# Fitting a nanobody to a helical face of YoeB

A protein surface that mixes oily and charged side chains poses a chemical problem: a binder must shield the first from water without stranding the second. Here that surface is a largely helical face of YoeB, a putative mRNA interferase from Fusobacterium, and the binder is a 122-residue nanobody. All structures and outcomes below are computed, and none is confirmed by experiment.

Target sequence: MKDGILWHPKAWNEYSKWIIDRNIAIAKKIVELTKDISKNGLLTGLGKPERLKHYKKAIYSRRITDEHRLVYDVFDDTVRILSCEGHYKDKNFDEY

Starting nanobody: QVQLAESGGGLVQAGGSLRLSCAASGRTSSLDVLGWFRQAPGKERDFVAGISLLYGETYYADSVKGRFTITRDNYKNTLYLQMDSLKPEDTAVYYCKGITIGPGGFSLKEVWGQGTLVTVSS

Backbone model:
Amino acid sequence: MKDGILWHPKAWNEYSKWIIDRNIAIAKKIVELTKDISKNGLLTGLGKPERLKHYKKAIYSRRITDEHRLVYDVFDDTVRILSCEGHYKDKNFDEY
Amino acid sequence: QVQLAESGGGLVQAGGSLRLSCAASGRTSSLDVLGWFRQAPGKERDFVAGISLLYGETYYADSVKGRFTITRDNYKNTLYLQMDSLKPEDTAVYYCKGITIGPGGFSLKEVWGQGTLVTVSS
């Protein structure tokens, strides 16, 4: 595992859909943000990173677009992408 | 390196069916996403259907949903597109596309087949 990024299965399916649907701008932005998390950490850098206040566990978000968020946490000292399609307000990450 | 080869195109009457095949060869275990695109004369190449190989989730363009079915034979390393209820507007060159996603999601490599022509007569 190079660069230490994990993907939840739901997030991987969302990412695969962006890639195959030819929404190159969204797919490129997701790549840019994941690289930035690795380089700059959880709350510093691109996409207006924030911690989601609704959850006891540490869950973070960065903006892909107005409609879509990259949502991530830390699992076993590794950044894990939880979602890259839709807004975190419409999801329950306690079920992940 | 991955190579993709489409087959199964041809002439069919409206309302008919065709099944396209995309045979993958080479380092096929490196593929993460496979899909079908089509290009009508004078138009841009448009997405038709795709499949995530790790989890098997399928995706369809609205224009083909309910009429086309994407499937995969892992043993034969072959992607299929079953096209039913064909319409003249489905006339196009159909391309298979493969995508390899590098570690951590940081790189994308695309490969295309040569295409197979589908003509739907009215």

Numbering runs sequentially along each chain and follows no antibody scheme. Each step makes swaps in the nanobody's best version so far, called the parent sequence. The starting design has no reliably predicted binding position.

## Step 1: S52E/E57Y

The predicted interaction between the target and the S52E/E57Y variant benefits. A defined pose emerges, with both swaps in CDR2, the second binding loop. E52 hydrogen-bonds to target W12 and lies against it and S16, while Y57 meets target N13. Glutamate plausibly suits the tryptophan's ring NH, though either swap could drive the gain. Both are kept.

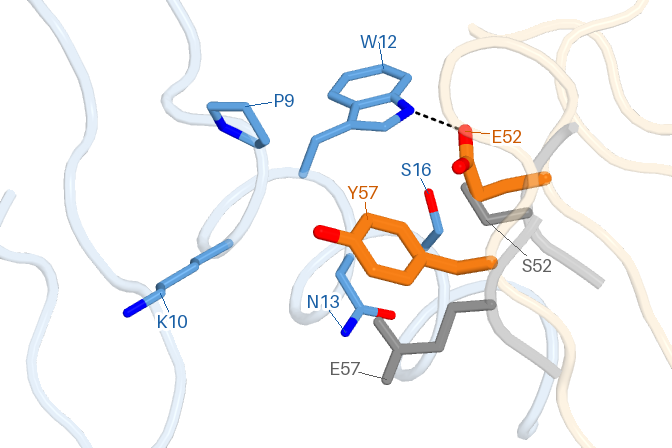
S52E/E57Y near target W12, N13 and S16, with old side chains gray, new ones orange and target residues blue. The close-ups each come from a single predicted structure, whose polar contacts are dashed; a bond that most other predictions lack is treated as absent in the text.

## Step 2: Y55F/Y57H

Y55F/Y57H leaves the nanobody a weaker binder in the prediction. In the parent sequence, these CDR2 tyrosines cover target P9, W12 and N13. With one hydroxyl gone and the other ring made smaller, the pose becomes uncertain again, so no new contacts can be read. The parent sequence stays.

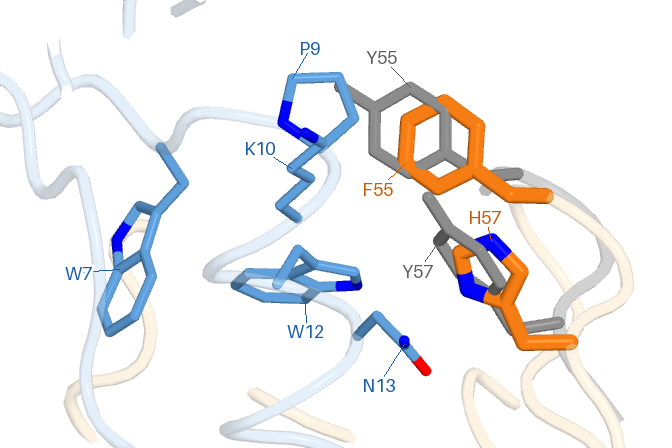
Y55F/Y57H near target P9, W12 and N13.

## Step 3: G102S/P103F

The G102S/P103F variant is predicted to bind far more avidly than the parent sequence. In CDR3, P103 meets only target D3, whereas F103 nestles among target K2, D3, W7, W12, Y15 and V31. A phenyl ring seems well matched to this aromatic cluster. S102 makes no lasting contact, but may shape the loop.

The pose shifts: binder Y55 now hydrogen-bonds to the backbone of target W7, and the G104 backbone to target K35, while binder F106 replaces L108 against target I19. Both swaps are carried forward.

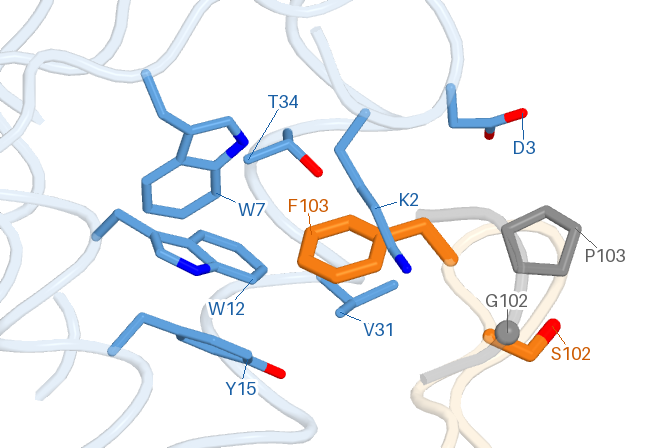
G102S/P103F among target W7, W12, Y15 and V31, with the old binder laid onto the new pose.

## Step 4: V33L/L108I

The modelled interaction with the V33L/L108I variant suffers greatly. In CDR1, leucine extends the valine's contact with target I20 to S16 and I19. In CDR3, I108 presses on target I19, which L108 only grazes, and binder F106 loses that residue. The newcomers may be crowding out a better partner. Neither is kept.

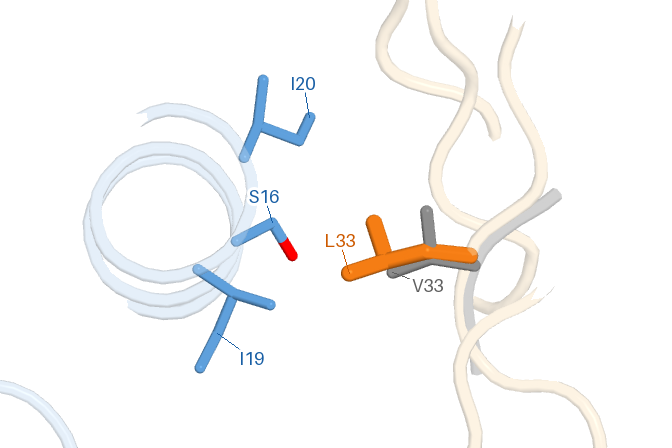
V33L beside target S16, I19 and I20.

## Step 5: V33L/G104Y

V33L/G104Y leaves the nanobody a weaker predicted binder. L33 again reaches target I19, and Y104 adds packing on target D3, I5 and K35 while retaining glycine's backbone bond. However, binder Y59, I99 and I101 lose target S16, I19 and Y15, respectively. The new contacts apparently fail to repay these losses, and the variant is dropped.

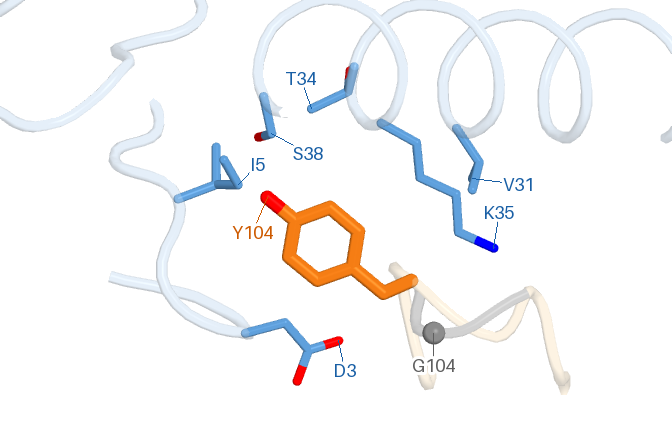
G104Y beside target D3, I5 and K35.

## Step 6: G104Y/L108I

The G104Y/L108I variant is expected to bind far less avidly than the parent sequence. Y104 trades the bond to target K35 for bonds to D3 and G4, and I108 moves onto target I24, A27, K28 and V31. Binder Y59 loses target I20 and its bond to the N13 backbone, suggesting that the CDR3 rearrangement unsettles CDR2. Both swaps are discarded.

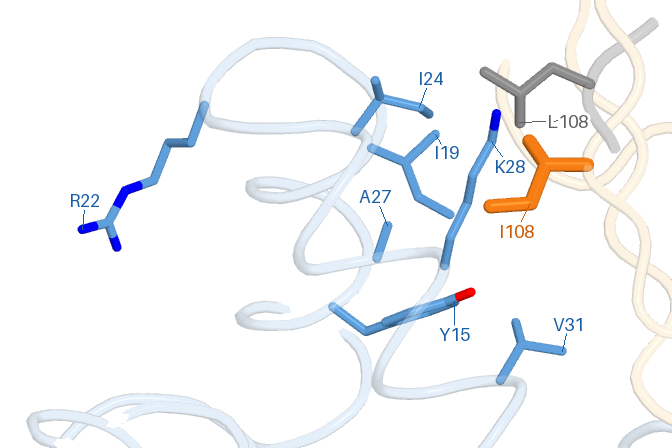
L108I beside target I24, A27, K28 and V31.

## Step 7: L34M/G104Y

The computed interaction with the L34M/G104Y variant suffers badly. Neither leucine nor methionine at CDR1 position 34 holds a target contact. Y104 engages target D3, I5 and K35, but binder F103 loses target K2 and W12, and F106 loses I19. Loosening these rings may explain the cost. The parent sequence stands.

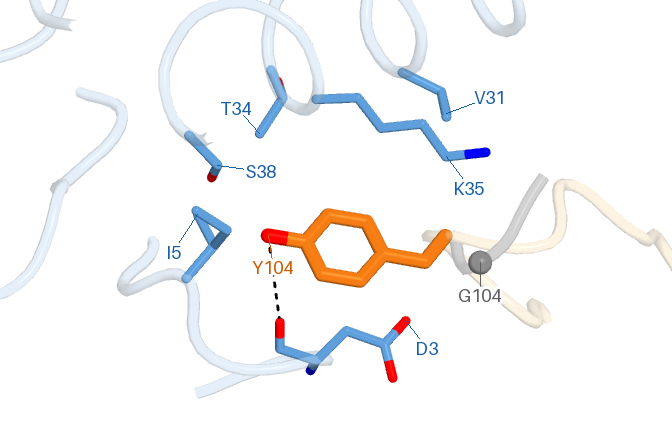
G104Y near target D3, I5 and K35.

## Step 8: L34M/L108I

L34M/L108I leaves the nanobody a weaker binder in the model. M34 again stays off the target, so any effect is presumably indirect. As in step 4, I108 gains target I19 while binder F106 loses it, hinting at competition between them. Neither swap is retained.

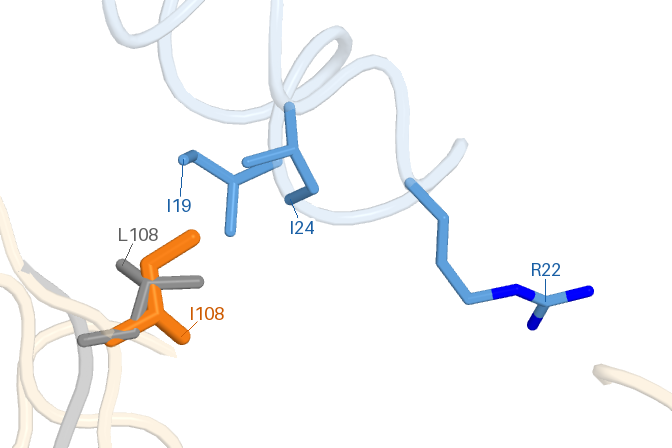
L108I near target I19, R22 and I24.

## Step 9: G105Y/L108E

The G105Y/L108E variant is predicted to bind much less avidly than the parent sequence. G105 brushes target K35, but Y105 finds no steady partner. E108 rests on target I19 without forming a salt bridge to nearby R22, probably a poor setting for a charge. Binder F106 also loses target I24. The variant is set aside.

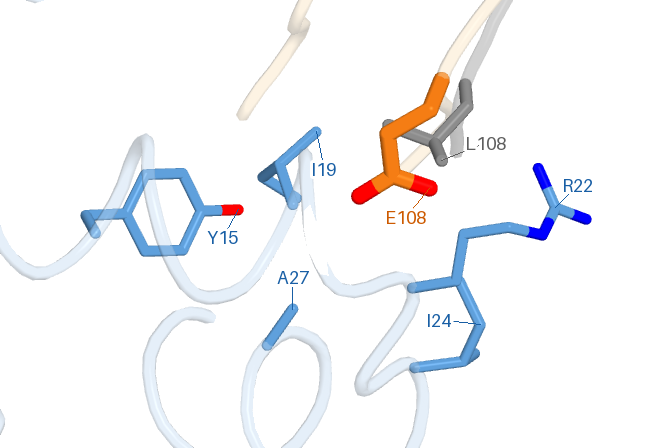
L108E near target I19 and R22.

## Step 10: F103N/G105W

The predicted interaction with the F103N/G105W variant suffers severely. Small, polar N103 keeps none of the phenylalanine's contacts, and binder I101 loses target Y15 and its backbone bond to K2. W105 gains target V31 and K35, apparently little compensation for vacating the aromatic cluster. Both swaps are rejected.

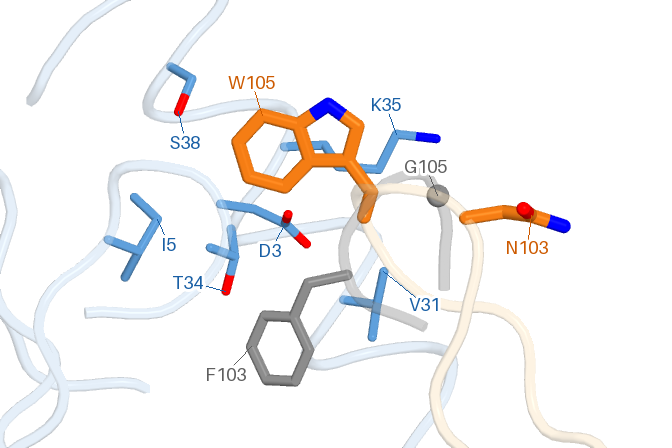
F103N/G105W near target D3, V31 and K35, with the old binder laid onto the new pose.

## Step 11: Y59F/L108A

Y59F/L108A leaves the nanobody a far weaker predicted binder. In CDR2, Y59 hydrogen-bonds to both the side chain and backbone of target N13. F59 still covers target S16, K17 and I20 but, lacking the hydroxyl, makes neither bond. A108, like the leucine, only skims target I19. The lost bonds are the likelier cause, although the swaps are not separated. Neither is kept.

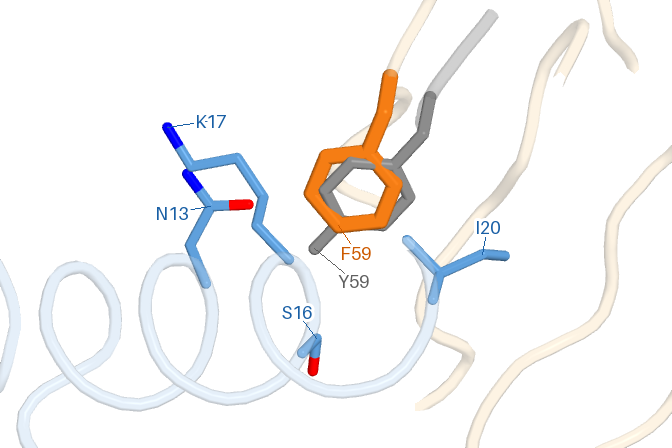
Y59F beside target N13, S16, K17 and I20.

## Step 12: Y55L/G104Y

The Y55L/G104Y variant is expected to bind far less avidly than the parent sequence. L55 retains packing on target P9 and W12 but cannot bond to the W7 backbone. Y104 merely grazes target K35, without glycine's bond, and binder F106 loses target I19 and I24. Both loops seem less well secured, and the parent sequence remains.

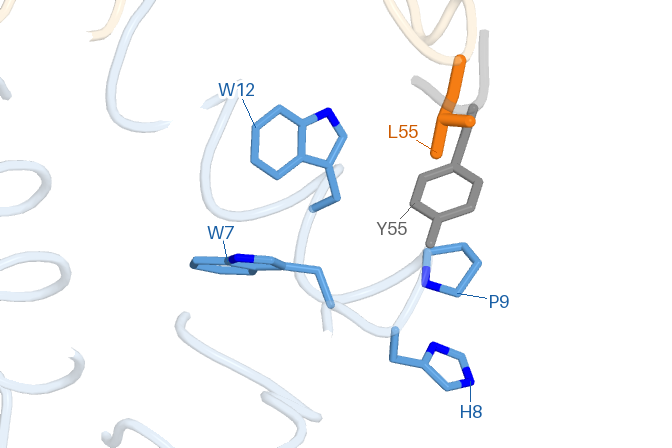
Y55L beside target W7, P9 and W12.

## Step 13: Y57N/Y59W

The modelled interaction with the Y57N/Y59W variant suffers greatly. The shorter N57 keeps target N13 but gives up P9. W59 covers target S16, K17 and I20 without either bond to N13, suggesting that a larger ring is no substitute for a well-placed hydroxyl. Binder F106 again loses target I19 and I24. The swaps are dropped.

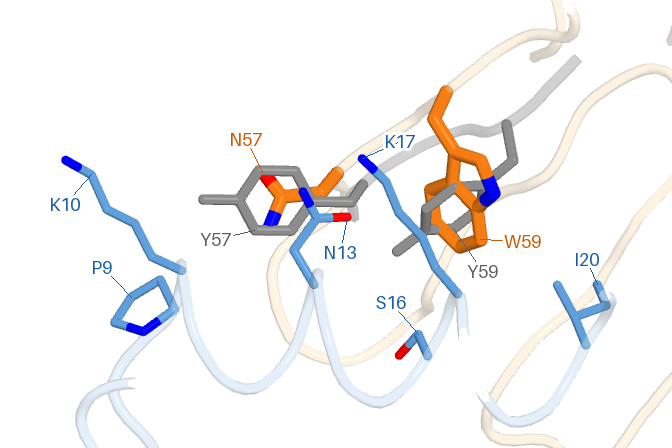
Y57N/Y59W near target P9, N13, K17 and I20.

## Step 14: Y55F/F106Y

Y55F/F106Y leaves the nanobody a much weaker binder in the prediction. F55 keeps its packing but forfeits the bond to the target W7 backbone. F106 spans target I19, I24, A27, K28 and V31, whereas Y106 touches only K35. That mostly nonpolar patch may be unable to satisfy a hydroxyl. Neither swap survives.

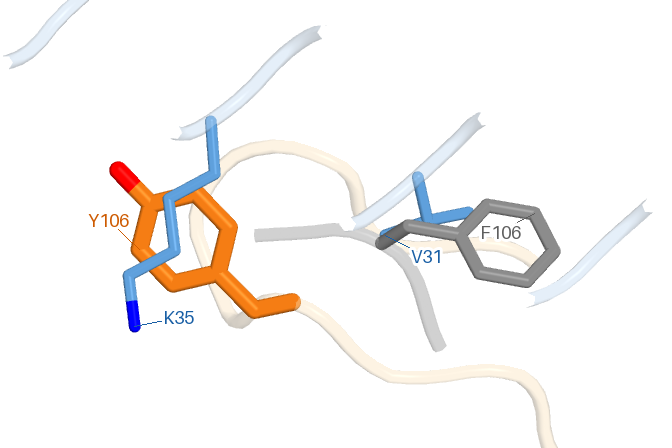
F106Y near target V31 and K35, with the old binder laid onto the new pose.

## Step 15: Y57I/I99W

The Y57I/I99W variant is predicted to bind far less avidly than the parent sequence. The swaps remove a ring from target P9 and N13 and add bulk in CDR3, where I99 meets target I19. No dependable pose results, so contacts cannot assign the blame. The parent sequence is unchanged.

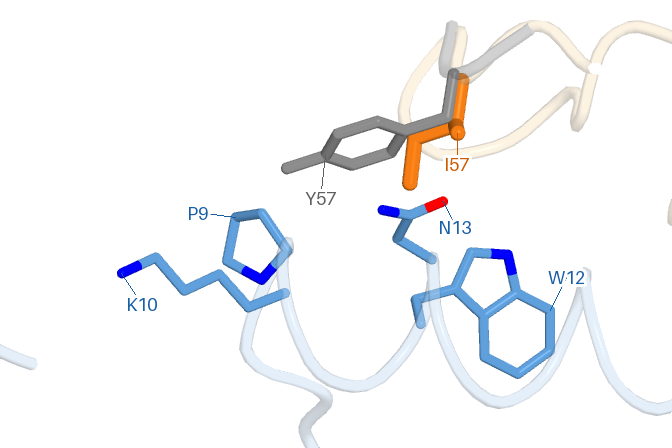
Y57I near target P9 and N13, with the variant laid onto the earlier design's pose.

## Step 16: G104Y/G105P

The computed interaction with the G104Y/G105P variant benefits. Y104 exchanges glycine's backbone bond for a hydrogen bond to target T34 and packing on D3, V31 and K35. Binder L108 gains target I19 without displacing F106. P105 has no steady contact, but since G104Y fares poorly with its earlier partners, proline may restrain the loop so that the tyrosine fits. Both swaps join the parent sequence.

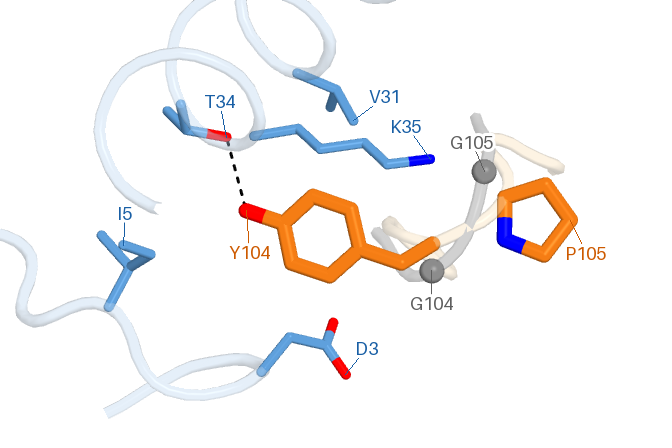
G104Y/G105P near target D3, V31, T34 and K35.

## Step 17: D32V/F106E

D32V/F106E leaves the nanobody a far weaker predicted binder. Valine cannot form the salt bridge between CDR1 residue D32 and target K2, and glutamate replaces the ring on the oily patch around target I24 with a charge. Either could be costly, and the pose is too uncertain to tell. Both are discarded.

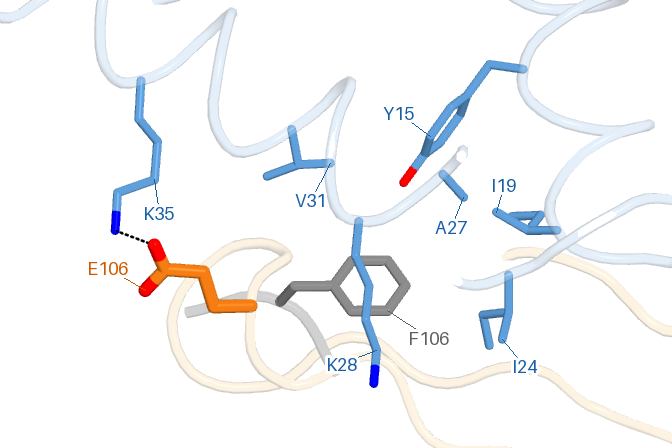
F106E near target I19, I24, A27 and V31.

## Step 18: Y59F/Y104L

The Y59F/Y104L variant is expected to bind much less avidly than the parent sequence. F59 again preserves packing but loses both bonds to target N13. L104 retains only target K35, giving up D3, V31 and the bond to T34. Nonpolar contact alone seems insufficient here, and neither swap is kept.

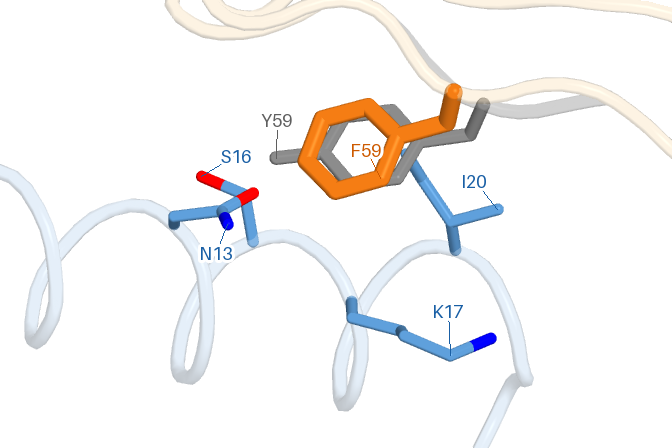
Y59F near target N13, S16, K17 and I20.

## The resulting design

The best design comes from step 16 and carries S52E/E57Y/G102S/P103F/G104Y/G105P. It has a confidently modelled interface and is predicted to bind far better than the starting nanobody.

Final nanobody: QVQLAESGGGLVQAGGSLRLSCAASGRTSSLDVLGWFRQAPGKERDFVAGIELLYGYTYYADSVKGRFTITRDNYKNTLYLQMDSLKPEDTAVYYCKGITISFYPFSLKEVWGQGTLVTVSS

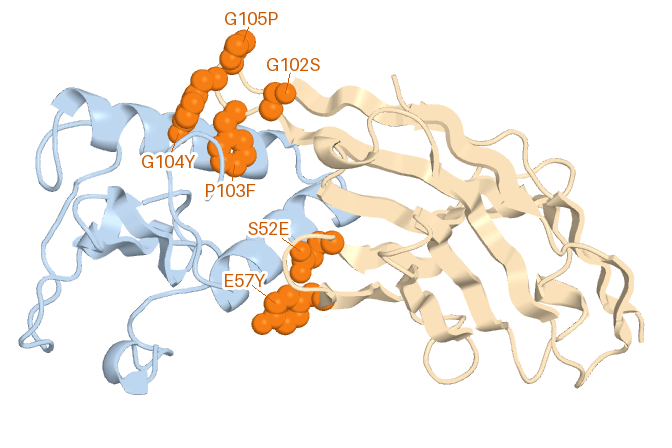
The final complex, with the target pale blue, the binder pale orange and side chains that differ from the start as orange spheres.

## What this target wants

The predictions favor two nonpolar rings in CDR3: F103 in the target's W7, W12 and Y15 cluster, and F106 across target I19, I24, A27 and V31. Binder V33, I99, I101 and L108 supply aliphatic packing around target I19 and I20.

Around these rings, they favor tyrosines. Binder Y55 bonds to the target W7 backbone, Y59 bonds to target N13, and Y57 covers target P9 and N13. Y104 reaches target T34, but is favored only alongside P105. Acidic side chains complete the modelled interface, with binder E52 at target W12, D32 at K2 and the unvaried E110 at R22.

The predictions argue against polar replacements for either phenylalanine, removing the tyrosine hydroxyls, and adding contacts that displace established ones. Because every swap is tested in a pair, these preferences for individual positions remain inferences.